# Mutating a minibinder against a Myxococcia sigma factor

A lone tryptophan sits among the residues of this helical binding site, in the company of phenylalanines, aspartates and arginines. The target is a sigma-70 family RNA polymerase sigma factor from Myxococcia, and the binder is a helical miniprotein of 67 residues.

Target sequence: MIAAEPTDHDLLLAWRDGDALAGDLLVRRHFDAIFGFLRAKAPEHVDELIQRTFLGCTEAVDRIDEDLNFRAYLFGIARRQLIYHFRRSRREAARFDPMLESVLDAGGTPSRVVAMRQEERVVLDALNALPLDLQIILELHYWEGMAVGEIGQVLEVPAGTVKSRLFRARERLRELLGTHGGADDDATADSPGAAPELRALQRSLRPDGGDPPSTA

Starting binder: MDEEKRKEFRELFEEAFELIRKLENLSPEEKREAYKALMSAYIRNPGSPDAIEALIEFLRFLLEESE

All structures and binding effects here are computed predictions, so experiments might tell a different story.

The binder meets the target with its first two helices. Each step mutates the template, meaning the best design so far.

## Step 1: Glu14 to Ser, Arg44 to Tyr

This pair is predicted to diminish binding. In helix 1, Ser14 gains a hydrogen bond to target Gln51. In helix 2, Tyr44 still touches target Leu21 and Asp24 but loses arginine's salt bridge to the latter, a plausible cost. The template stays.

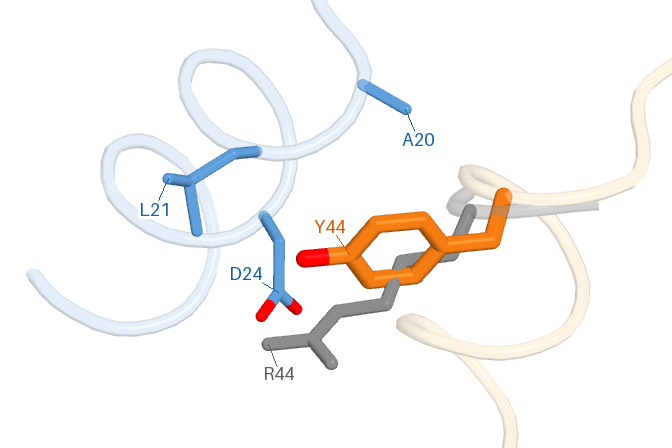
Arg44 to Tyr near target Ala20, Leu21 and Asp24, with the old side chain gray, the new one orange and target residues blue. Here and below, any dashes link polar atoms that lie close in one sampled model; only those that persist from model to model count as bonds in the text.

## Step 2: Phe13 to Tyr, Glu29 to Ile, Lys36 to Met

Predicted binding diminishes sharply, and the mutations are dropped. Tyr13 adds a hydrogen bond to target Gln51, but neutral Met36 cannot keep lysine's salt bridge to target Asp32. Binder Phe17 and Arg21 also lose touch with target Ile50 and Asp47, respectively, so the blame may be shared.

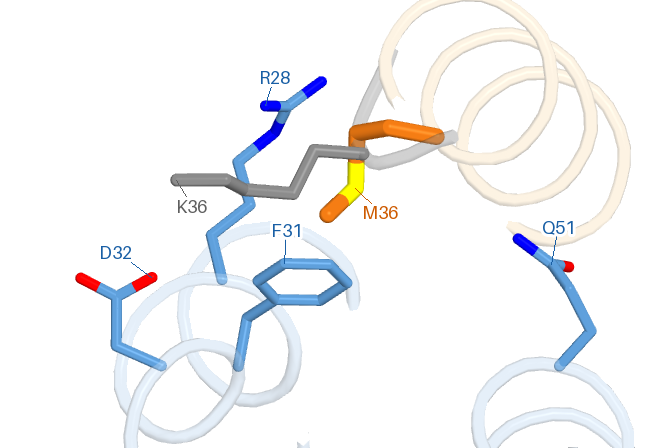
Lys36 to Met near target Arg28, Phe31 and Asp32.

## Step 3: Phe17 to Trp, Ala34 to Met

These mutations are predicted to boost binding, and both enter the template. In helix 1, Trp17 rests against target Ile50 and Gln51 as phenylalanine does, while its ring NH allows a hydrogen bond to the backbone of target Asp47. That bond is a likely contributor. Met34 has no lasting target contact, though its effect cannot be separated out.

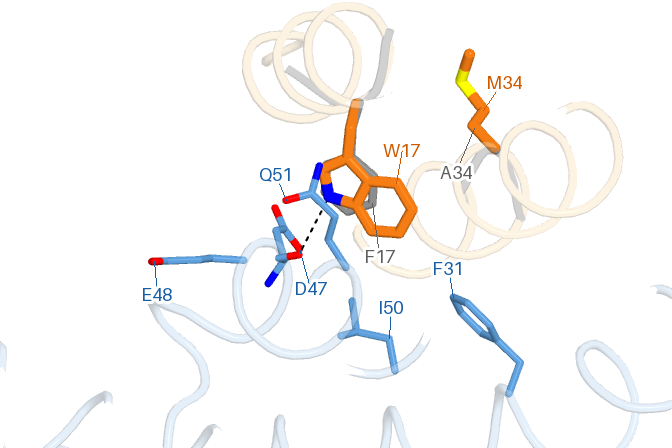
Phe17 to Trp and Ala34 to Met, with target Asp47, Ile50 and Gln51.

## Step 4: Glu14 to Tyr, Lys36 to Asp, Arg44 to Val

The trio is predicted to diminish binding greatly and is discarded. The variant cannot be placed reliably on the target, so its contacts are unknown. It does remove the positive partners of target Asp32 and Asp24, and binder Asp36 might repel the former.

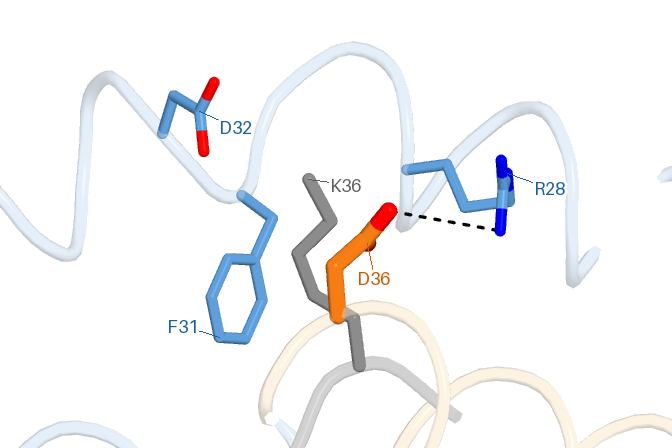
Lys36 to Asp, with target Arg28, Phe31 and Asp32.

## Step 5: Arg32 to Ser, Asp50 to Glu

Predicted binding holds about level, so the template stays. Binder Arg32, in helix 2, lies against target Phe31 and Phe35 and forms a salt bridge with target Asp32, but sits near the target's positive Arg39. Serine avoids that repulsion and hydrogen-bonds to Asp32, while binder Lys31 gains a salt bridge to target Asp47. Gains and losses may cancel. Position 50, in helix 3, is outside the interface.

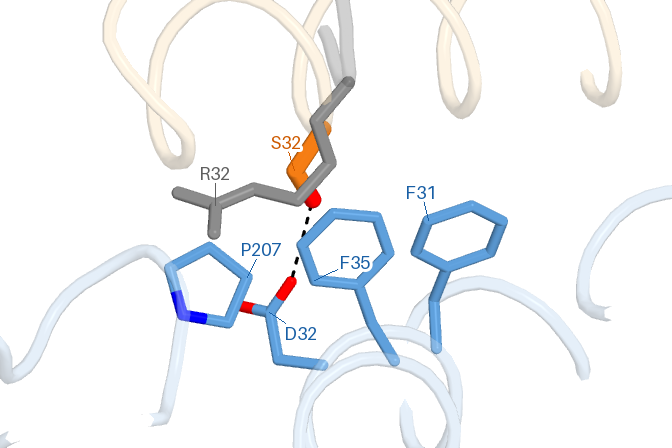
Arg32 to Ser near target Phe31, Asp32, Phe35 and Pro207.

## Step 6: Asp2 to Ser, Arg32 to Ser

Again, binding is expected to stay much the same, and neither mutation is kept. Binder Ser32 repeats its previous trade, and loop position 2 makes no stable target contact with either side chain.

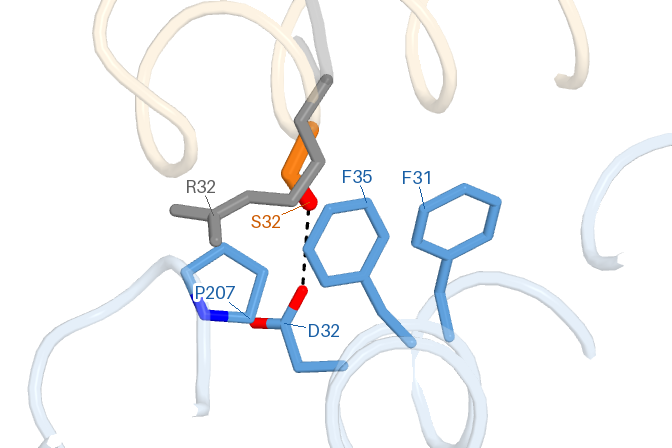
Arg32 to Ser, with target Phe31, Asp32, Phe35 and Pro207.

## Step 7: Trp17 to Ser, Tyr35 to Asn, Ile43 to Tyr

Modelled binding diminishes steeply, leaving the template unchanged. Ser17 and Asn35 hydrogen-bond to target Gln51, but the bonds their aromatic predecessors make to target Asp47 disappear. Tyr43 takes isoleucine's place beside target Trp15 and Val27 and bonds to the backbone of target Phe54. The new polar contacts apparently fail to compensate.

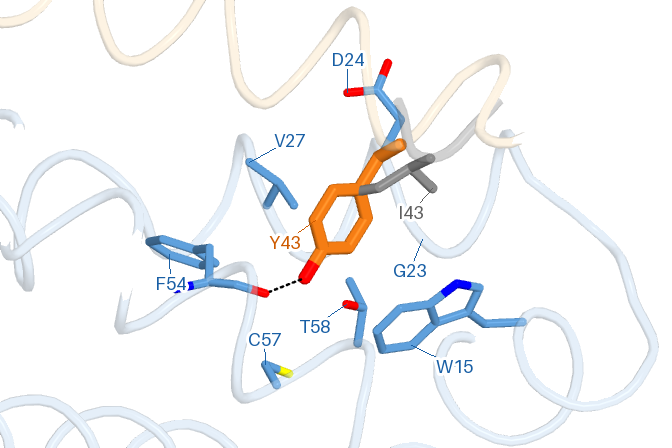
Ile43 to Tyr among target Trp15, Val27, Phe54 and Thr58.

## Step 8: Arg10 to Met, Arg32 to Ser, Asp50 to Glu

Together these are predicted to boost binding, and all three join the template. Binder Ser32 hydrogen-bonds to target Asp32, binder Lys31 pairs with target Asp47, binder Glu14 bonds to target Gln51, and binder Tyr35 meets target Phe35.

Only Met10 distinguishes this from step 5, so it makes the difference in this background. Yet it gives up arginine's contact with target Leu55 and salt bridge to target Glu59, with no steady replacement. Its benefit may be indirect, perhaps through how helix 1 settles.

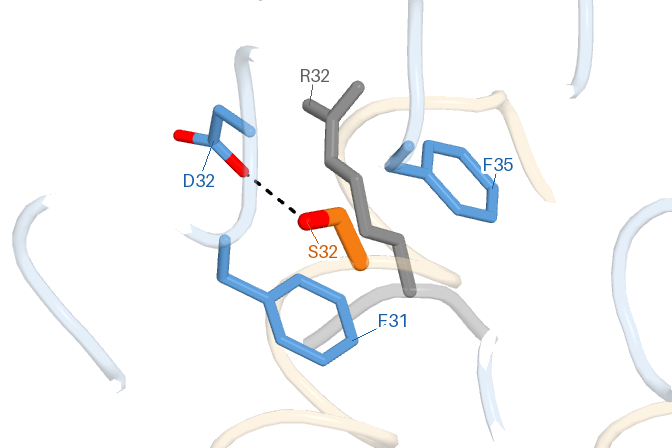
Arg32 to Ser beside target Phe31, Asp32 and Phe35.

## Step 9: Phe13 to Val, Glu14 to Gln

The prediction is diminished binding, so the pair is dropped. Val13 reaches target Leu55 but no longer Gln51, and Gln14 loses glutamate's hydrogen bond to that glutamine. Binder Lys31 also loses its salt bridge. A looser hold around target Gln51 is a reasonable explanation.

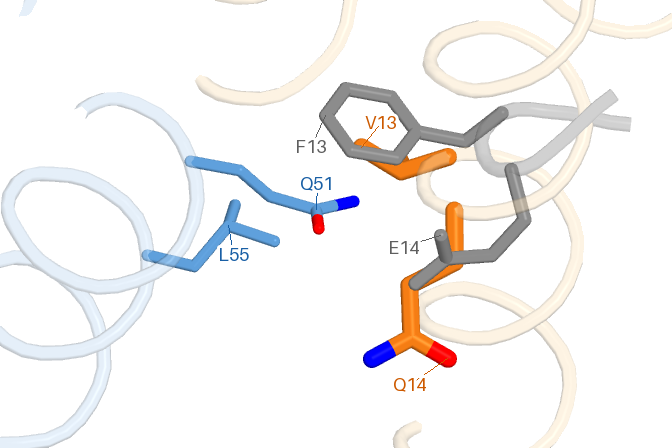
Phe13 to Val and Glu14 to Gln, with target Gln51 and Leu55.

## Step 10: Trp17 to Ala, Arg44 to Met

This combination is predicted to diminish binding severely and is set aside. Ala17 only grazes the surface that tryptophan covers, and binder Lys31 and Tyr35 lose their polar links to target Asp47. Met44 keeps arginine's neighbours but lacks the charge to pair with target Asp24. Either mutation could be costly.

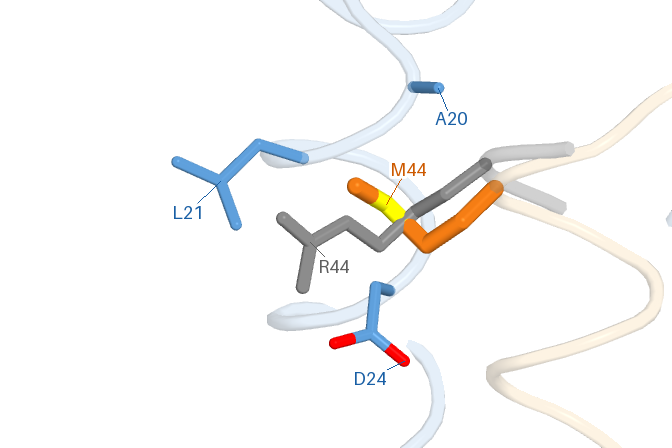
Arg44 to Met beside target Ala20, Leu21 and Asp24.

## Step 11: Asp2 to Ser, Leu12 to Ala, Pro49 to Ser

Little changes in predicted binding, and the template stands. None of these positions, in a loop, helix 1 and helix 3, consistently touches the target before or after, which fits the neutral result.

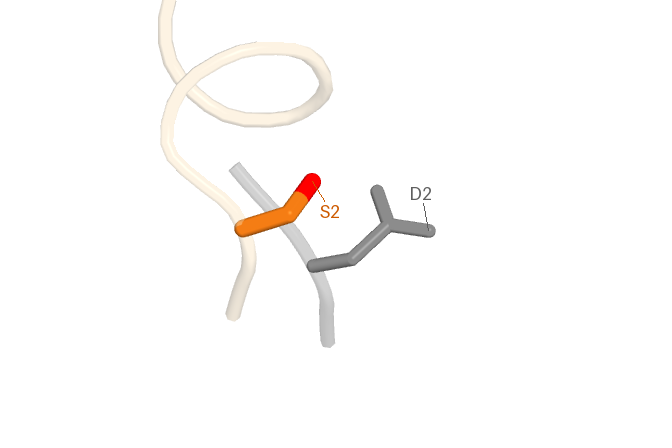
Asp2 to Ser, with no target residue near enough to draw.

## Step 12: Glu29 to Gly, Ser32 to Ala, Met39 to Gln

Greatly diminished binding is predicted for these helix 2 mutations, and none is kept. Ala32 loses the hydrogen bond to target Asp32. Gln39 bonds to target Thr58 and the Phe54 backbone but leaves Leu55, placing a polar group on a greasy patch. Gly29 gains a backbone bond to target Pro207, though glycine may also destabilize the helix.

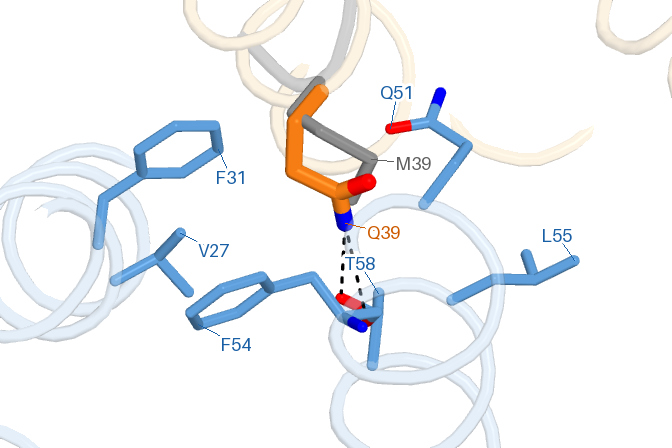
Met39 to Gln among target Phe54, Leu55 and Thr58.

## Step 13: Phe13 to Met, Lys36 to Arg, Met39 to Arg

Computed binding diminishes drastically, so the template stays. No trustworthy arrangement of the complex emerges to explain why. One possibility is that charged Arg39 on the binder suits target Phe54 and Leu55 poorly compared with methionine.

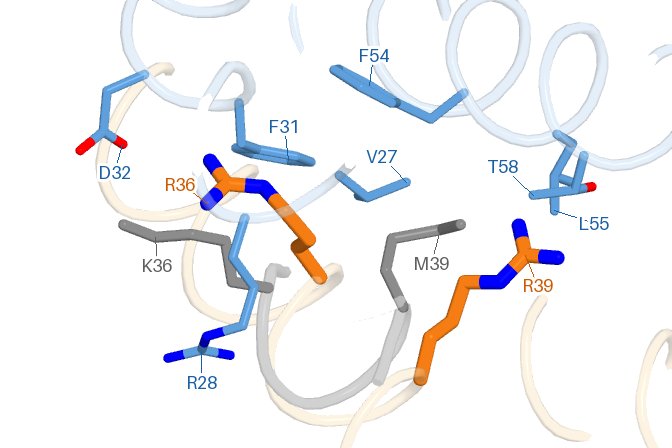
Lys36 to Arg and Met39 to Arg laid onto the template's pose, with target Phe31, Asp32, Phe54 and Leu55.

## Step 14: Phe13 to Val, Arg21 to Ala, Lys31 to His

This set is expected to diminish binding and is dropped. Val13 loses steady contact with the target, while Ala21 still touches target Asp47. His31 meets target Phe35 but trades the Asp47 salt bridge for a hydrogen bond. As in step 9, both the ring at 13 and that bridge are gone, so either may matter.

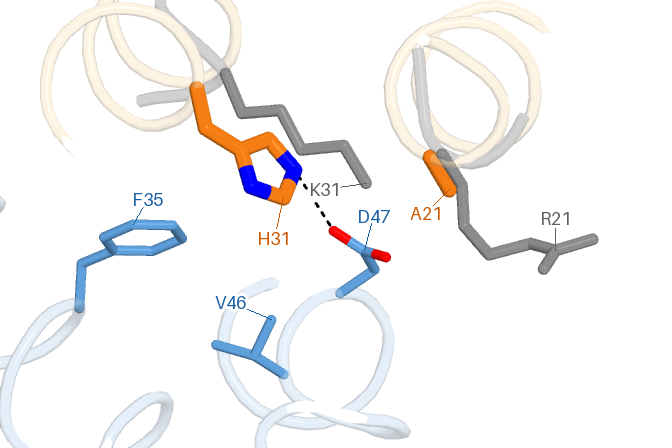
Lys31 to His and Arg21 to Ala near target Phe35, Val46 and Asp47.

## Step 15: Ser32 to Phe, Ile43 to Tyr

The two aromatics are predicted to diminish binding sharply, and neither is retained. Binder Phe32 touches target Phe31 and Phe35 but forfeits the bond to target Asp32. Tyr43 bonds to target Thr58 and the Phe54 backbone, while binder Glu14 and Lys31 lose their polar contacts. The added bulk may shift the binder.

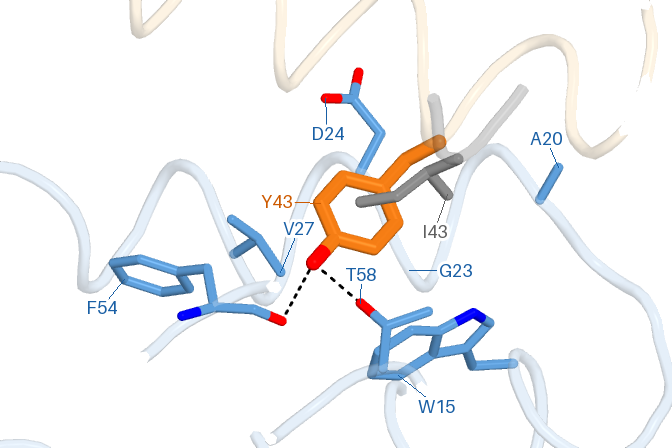
Ile43 to Tyr near target Trp15, Val27, Phe54 and Thr58.

## Step 16: Glu14 to Leu, Pro28 to Tyr

Predicted binding is essentially unchanged, and the template stays. Leu14 gives up the hydrogen bond to target Gln51. Tyr28, in helix 2, keeps proline's contact with target Arg39 and adds target Phe35, perhaps offsetting the loss.

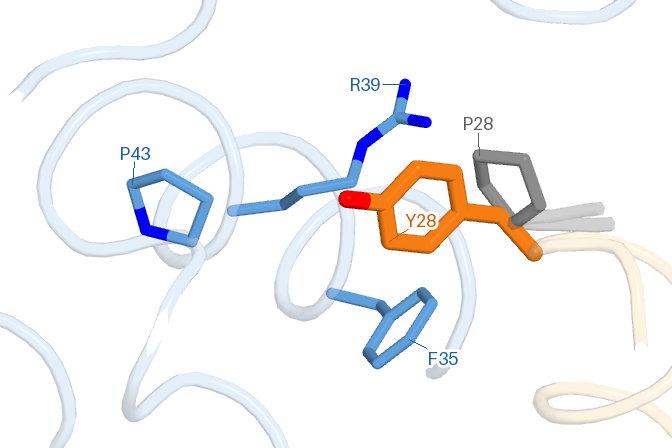
Pro28 to Tyr beside target Phe35, Arg39 and Pro43.

## The resulting design

The best design comes from step 8. It carries Arg10 to Met, Phe17 to Trp, Arg32 to Ser, Ala34 to Met and Asp50 to Glu, which together are predicted to boost binding over the start, with a confidently modelled interface.

Final binder: MDEEKRKEFMELFEEAWELIRKLENLSPEEKSEMYKALMSAYIRNPGSPEAIEALIEFLRFLLEESE

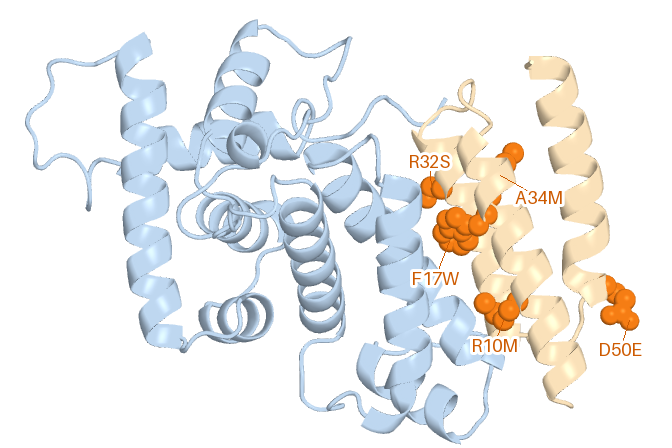
The final complex, with the target pale blue, the binder pale orange and side chains that differ from the start as orange spheres.

## What this target wants

Because the mutations come in groups, preferences at single positions are inferences. On helix 1, the predictions favor aromatics: Phe13 against target Gln51 and Leu55, and Trp17 against target Ile50, with a hydrogen bond to the Asp47 backbone. On helix 2, they favor nonpolar Met39 on target Phe54 and Leu55, and Ile43 beside target Trp15.

They also favor partners for the target's aspartates: binder Lys31 and Tyr35 for Asp47, Ser32 and Lys36 for Asp32, and Arg44 for Asp24, which the unmutated Ser40 also bonds to.

Designs fare worse in the predictions when they shrink binder positions 13 or 17, remove the positive charge at 36 or 44, or put a polar side chain at 39 or tyrosine at 43, even when new hydrogen bonds form in return.